Student: A lone helical arginine catches my eye at this site, among the aromatic rings and leucines. The protein is a TipAS antibiotic-recognition domain-containing protein from Pseudonocardiaceae.

Target sequence: MQPDTPSSIHRLDPDEAVQDATALVGHLDPDSTERLDGSQHPTPARLGHDWNRISATIADFCAARVPVDDARVQEVIHDHYRWICHFWTPDRDSYVRLANLYVNQPKFRKRIERKKPAGTATYLKDAMLAYASTHLH

Starting nanobody, our initial template: EVQLVESGGGLVQAGGSLRLSCVASGINGFDLLSAWYRQPPGNERDWVATIFIVFTRNADSVKGRFTVSRDNAKNTLYLQMNSLEPEDTATYYCWDYQHGIWGQGTLVTVSS

Predicted complex (target, then binder):
Amino acid sequence: MQPDTPSSIHRLDPDEAVQDATALVGHLDPDSTERLDGSQHPTPARLGHDWNRISATIADFCAARVPVDDARVQEVIHDHYRWICHFWTPDRDSYVRLANLYVNQPKFRKRIERKKPAGTATYLKDAMLAYASTHLH
Amino acid sequence: EVQLVESGGGLVQAGGSLRLSCVASGINGFDLLSAWYRQPPGNERDWVATIFIVFTRNADSVKGRFTVSRDNAKNTLYLQMNSLEPEDTATYYCWDYQHGIWGQGTLVTVSS
């Protein structure tokens, strides 16, 4: 039995995951989605490499049971925050909503935890919550 | 192993429309982050559109004409191209950011 996995009647289906993700990012105005570093577009390889590096480093901290508010963890979460800024500039609320999406949507949780320790998505969420509370409005 | 296969390219007259598809095989289809790029003949690949989760961003050259979307049940990324212009002639590629892979490409030729 999977005690932390709800039954099919409690799980969000793919259509609900898309709807929740849309609510997560909302109807962002153009200012919140404008390019933060106007002249630079990351290459596809760079975006993917950075995502993989950030998620792998978080997984290593998770396996080592480093507290989420440790300065080293929070530096990597700042890298994650800047990575998200290629798409929109999160405020505290939207960053917290993204953190919860990573855990509460099974599809996204599985992507984050692929080839990583169980609990990595929850660890990332908790580290993002700590970051949001101290650095975002 | 994840593989990406684009389809839906072809010859179309200016002003026409095409819908490109990119099917992922291997693991659970597309990740949180995917993109379309294109390579005009004799030029480098140019970014076209990106989708993160459900949020999209388009290059200025295609804004209002192209729409990227995803169907997770079919493990498929789409590019709906409307109001095509000869300058849109290119090989179109999808890109999966997590695995760092390209598809093989599908050629779109827009004639006047």

Tutor: That is the target's R111, numbering each chain sequentially rather than by an antibody scheme. All structures and effects on binding here are inferred by computation, not measured.

Student: Binder F30, in CDR1, only grazes target K107 and R111. What does F30L do to binding?

Tutor: Predicted binding is about unchanged, so the template stays. The leucine's backbone hydrogen-bonds to R111, but a hydrogen bond from binder R57 disappears. The ring seems dispensable here.

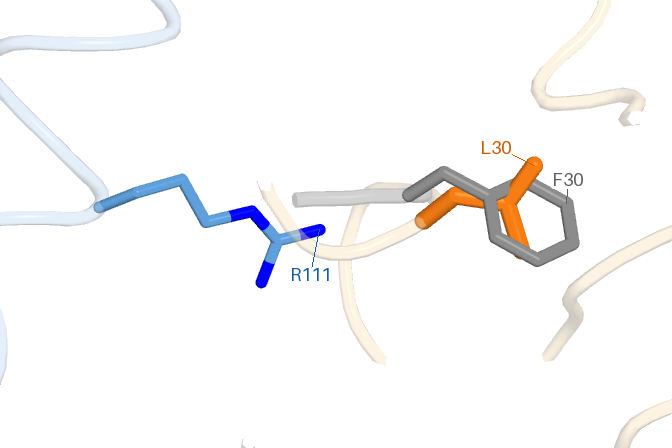
F30L beside target R111, with the old side chain gray, the new one orange and target residues blue. Here and below, any dashes link polar atoms that lie close in one sampled model; the text follows the consensus of the predictions, so the two can differ.

Student: Binder F55, in CDR2, rests on target V25 and L28. Does F55H compromise recognition?

Tutor: Yes, predicted recognition suffers, and the template stays. No reliable pose emerges, though polar histidine may suit those aliphatic neighbors less well.

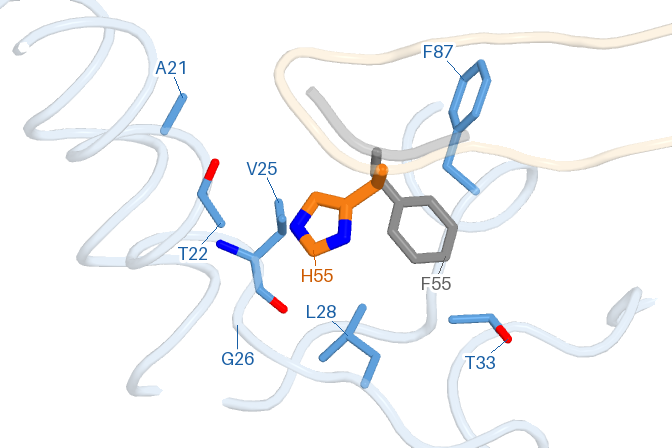
F55H laid onto the template's pose, near target V25, L28 and F87.

Student: Binder I53, also in CDR2, sits against target L101 and F108. Does the nanobody bind better with I53R?

Tutor: No, it is predicted to bind far worse, and the change is dropped. The pose is again uncertain. Burying a charge among hydrophobic side chains is probably costly.

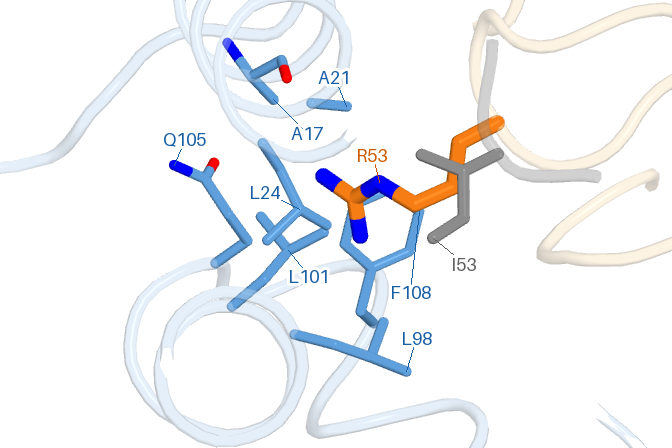
I53R laid onto the template's pose, near target L101 and F108.

Student: Binder L32, in CDR1, touches target W51 and F108. Is the L32F candidate worse than the template?

Tutor: No, its predicted binding is far better, and it becomes the template. F32 lies against W51 and R111, while binder Y97 gains a hydrogen bond to target N52. A broad ring plausibly fits between tryptophan and arginine better than leucine does.

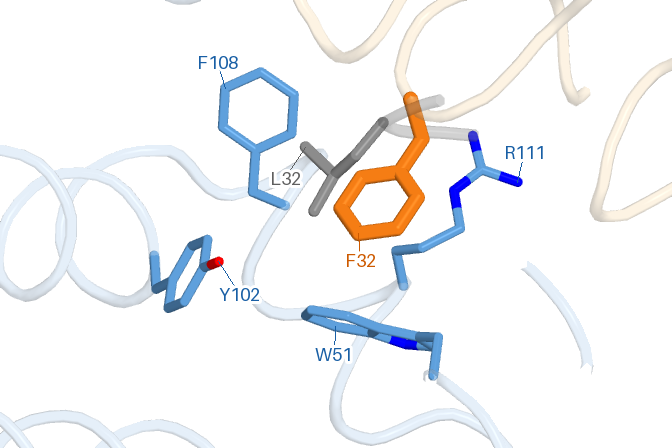
L32F among target W51, F108 and R111.

Student: Binder D31, next door, touches target K107 and forms a salt bridge with R111. Does D31S improve affinity?

Tutor: No, predicted affinity drops sharply, so D31 stays. Serine still touches R111, but cannot pair charges with it. New hydrogen bonds to K107 elsewhere apparently fail to compensate.

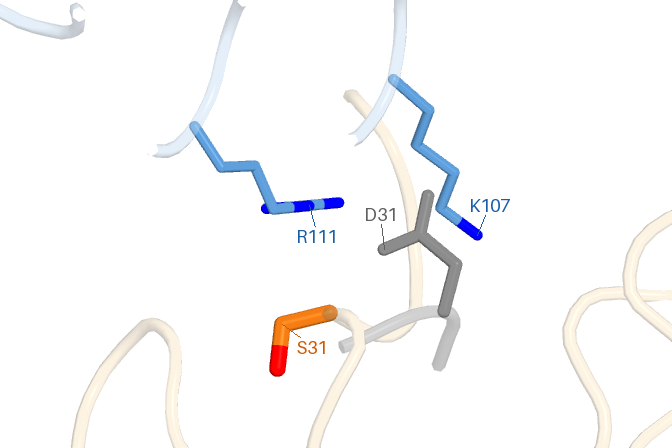
D31S beside target K107 and R111.

Student: And what does D31Y do, replacing that same salt-bridging aspartate?

Tutor: It greatly impairs predicted binding and is dropped. Tyrosine leans on target K107, and the pose moves. A small and a large neutral residue both fall short, suggesting that the negative charge matters.

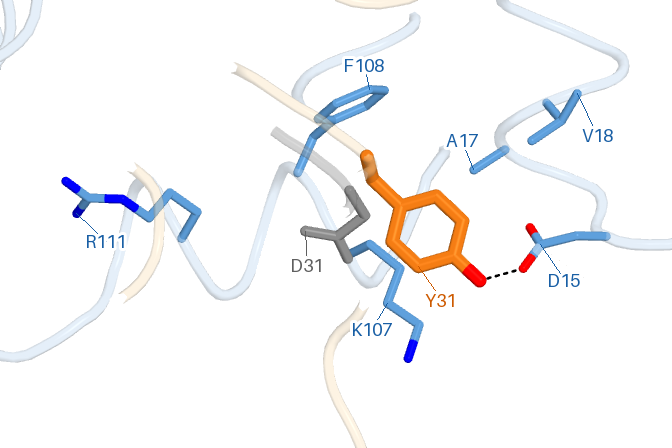
D31Y near target K107, F108 and R111.

Student: Binder N28, in CDR1, just brushes target R111 in this template. Does N28V compromise recognition?

Tutor: No, predicted recognition is essentially unaffected, and the template stays. Valine makes equally little contact, so this side chain probably contributes little.

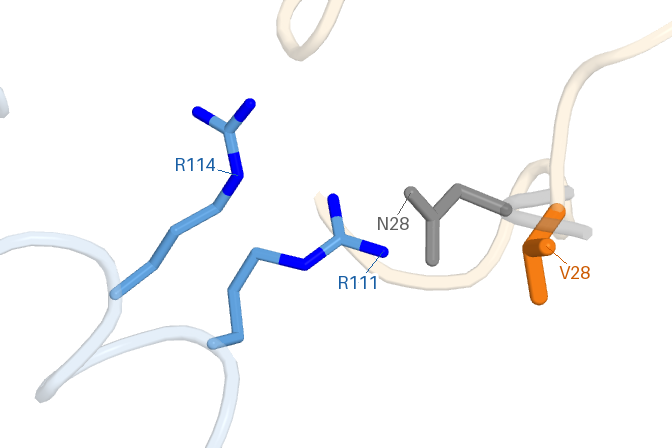
N28V near target R111 and R114.

Student: Binder A35, at the end of CDR1, meets target P44. Is binding better with A35G?

Tutor: No, it is predicted to be worse, so alanine stays. Glycine makes no lasting target contact. Losing the methyl group may leave a gap beside the proline or loosen the backbone.

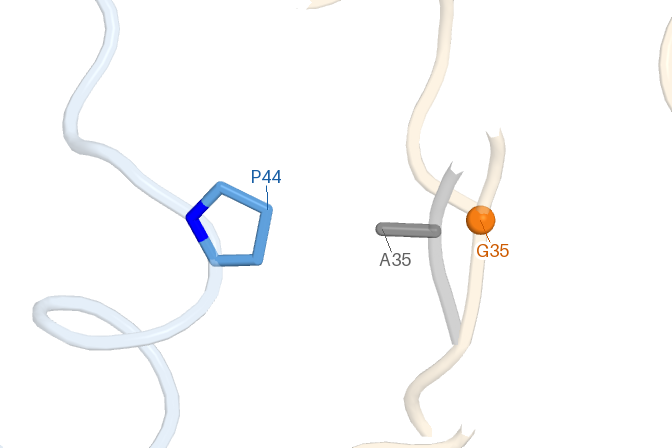
A35G beside target P44.

Student: Binder F32 contacts target W51 and R111, and binder V54, in CDR2, contacts target A21. Is the F32I/V54A candidate worse than the template?

Tutor: Yes, far worse in the prediction, and neither change is kept. The pose shifts, I32 touches F108 and R111 but leaves W51, and A54 hardly reaches A21. Binder Y97 also loses target N52. Either smaller side chain could be responsible.

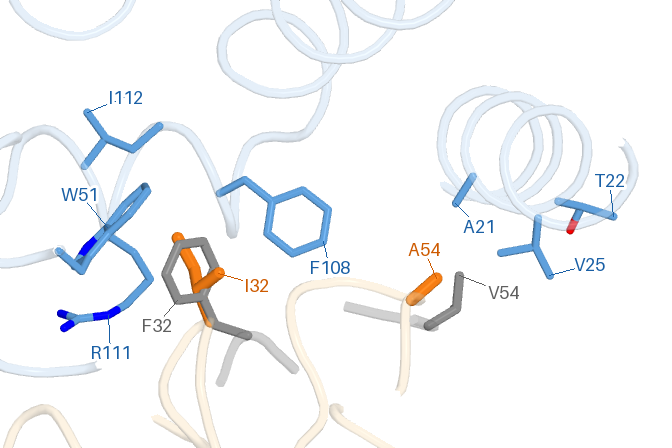
F32I/V54A with target A21, W51, F108 and R111.

Student: Binder F55 now touches target L24, V25, L28, F87 and W88. Binder Y97, in CDR3, touches target G48 and W51 and hydrogen-bonds to N52. Does F55H/Y97F improve affinity?

Tutor: Yes, predicted affinity improves, making this the template. In a shifted pose, H55 keeps only W88, while F97 nestles among target L47, G48, W51, W83 and R111. Shedding the hydroxyl may favor that largely hydrophobic pocket. F55H alone hurt an earlier template, but Y97F never appears alone, so the gain belongs to the pair.

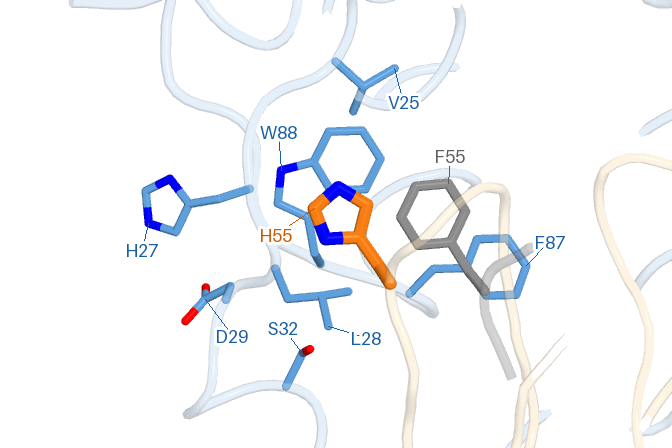
The F55H change of this pair, near target V25, L28, F87 and W88.

Student: Binder F30 now makes a backbone hydrogen bond to target K107. Binder R57, in CDR2, touches target L36, H86 and F87, hydrogen-bonding to the backbones of the latter two. What does F30I/R57L do?

Tutor: It severely impairs predicted binding, and the template stays. The pose moves, I30 has no stable contact, and L57 settles against target H41, P42 and F87. Leucine's side chain cannot make arginine's hydrogen bonds, a plausible cost, though F30I may share the blame.

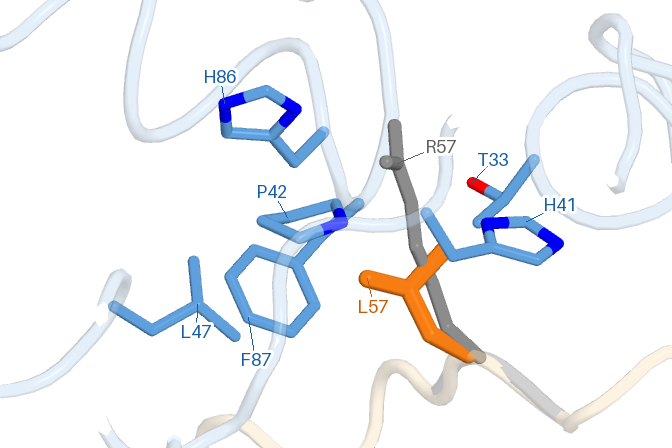
R57L near target H41, P42, H86 and F87, with the old binder laid onto the new pose.

Student: Binder Q98, in CDR3, lies against target R111. Does Q98P compromise recognition?

Tutor: Yes, predicted recognition weakens, so the change is dropped. Proline still touches R111, but the pose shifts and binder F97 loses target L47 and R111. Proline's rigidity may misplace the neighboring ring.

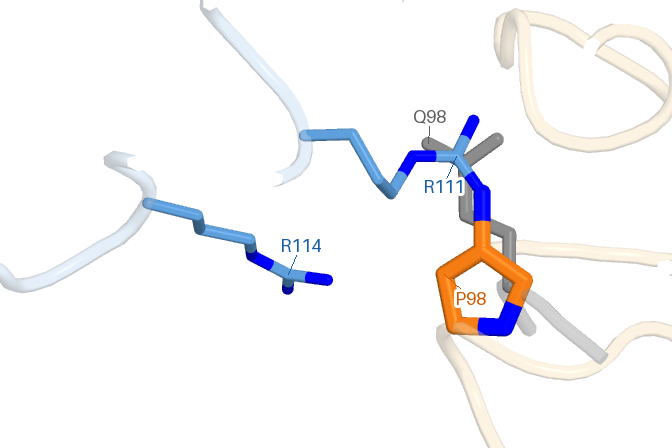
Q98P near target R111 and R114.

Student: In CDR2, binder T50 hydrogen-bonds to target H41 and touches F87, while binder F52 sits among target W83, I84, F87, W88 and L98. Is binding better with T50N/F52Y?

Tutor: No, predicted binding is worse, and the template stays. The pose shifts and N50 makes only glancing contacts. Y52 gains a hydrogen bond to target Y102 but loses W83, and binder D31 switches its salt bridge from R111 to K107. The new hydrogen bond may not repay the disturbed packing.

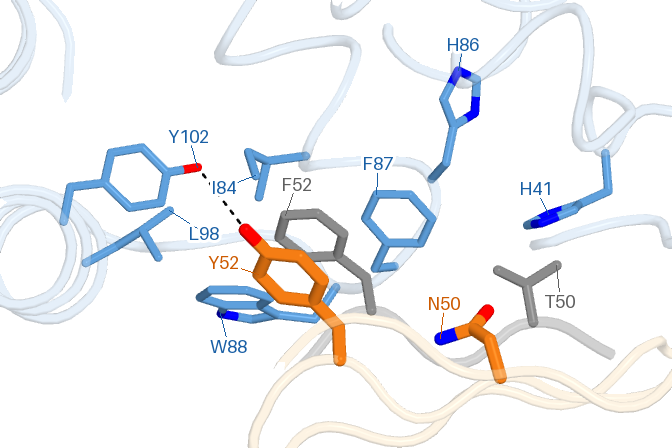
T50N/F52Y among target H41, F87, W88 and Y102.

Student: Starting from those same contacts, is T50M/F52V worse than the template?

Tutor: Yes, it is predicted to be far worse, with no trustworthy pose, and is dropped. Valine may underfill the aromatic pocket, or methionine may crowd it; the pair cannot tell us which.

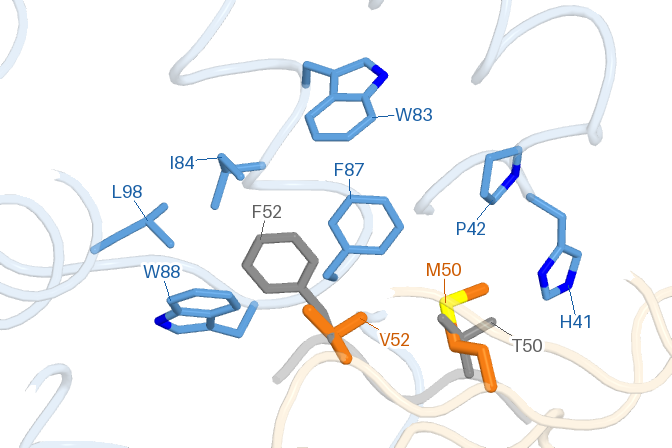
T50M/F52V among target H41, W83, F87 and W88.

Student: Back to binder Q98, against target R111. Does Q98D improve affinity?

Tutor: Yes, predicted affinity improves, and this becomes the template. D98 adds a salt bridge to R111, the likely benefit. As the pose adjusts, binder F32 gains target W83 and binder D31 pairs with target K107. That latter pairing also appears in weaker candidates, so it cannot explain the gain alone.

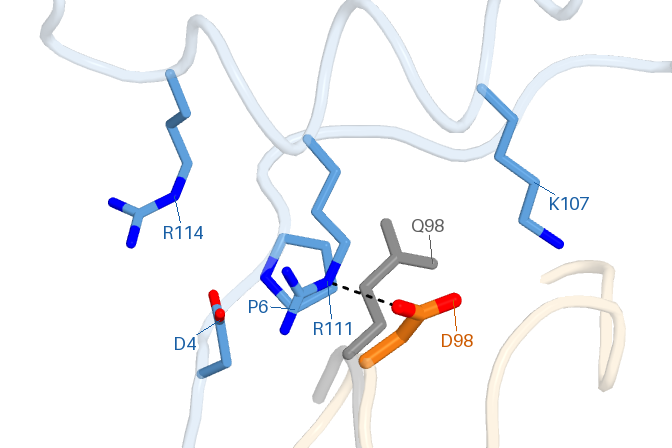
Q98D near target K107, R111 and R114.

Student: Which design is best overall?

Tutor: The one carrying L32F/F55H/Y97F/Q98D. Its modelled interface is confident, and its predicted binding is far better than the start's.

Final sequence: EVQLVESGGGLVQAGGSLRLSCVASGINGFDFLSAWYRQPPGNERDWVATIFIVHTRNADSVKGRFTVSRDNAKNTLYLQMNSLEPEDTATYYCWDFDHGIWGQGTLVTVSS

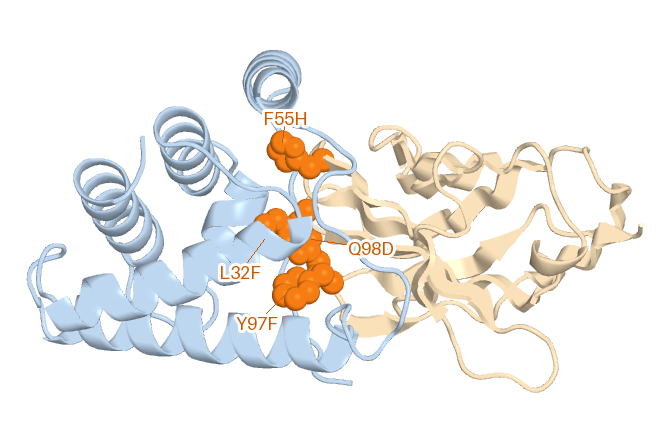
The whole final complex, with the target pale blue, the binder pale orange and side chains that differ from the start as orange spheres.

Student: So what does this target want from a binder?

Tutor: The predictions favor aromatic packing flanked by negative charge. Phenylalanine at binder position 32 has the clearest support, lying against target W51, W83, F108 and R111. Binder F97 shares that pocket and F52 fills the one around target F87 and W88, though evidence for both comes from paired changes. Aspartates at binder positions 31 and 98 complement target K107 and R111.

They also favor keeping hydrophobic I53 against target L101, along with A35 and, less certainly, R57. Binder positions 28 and 30 each tolerate the single aliphatic replacement tried, while histidine at 55 depends on context. Avoid neutralizing 31, putting arginine at 53, glycine at 35 or proline at 98, and be wary of shrinking the rings at 32 and 52.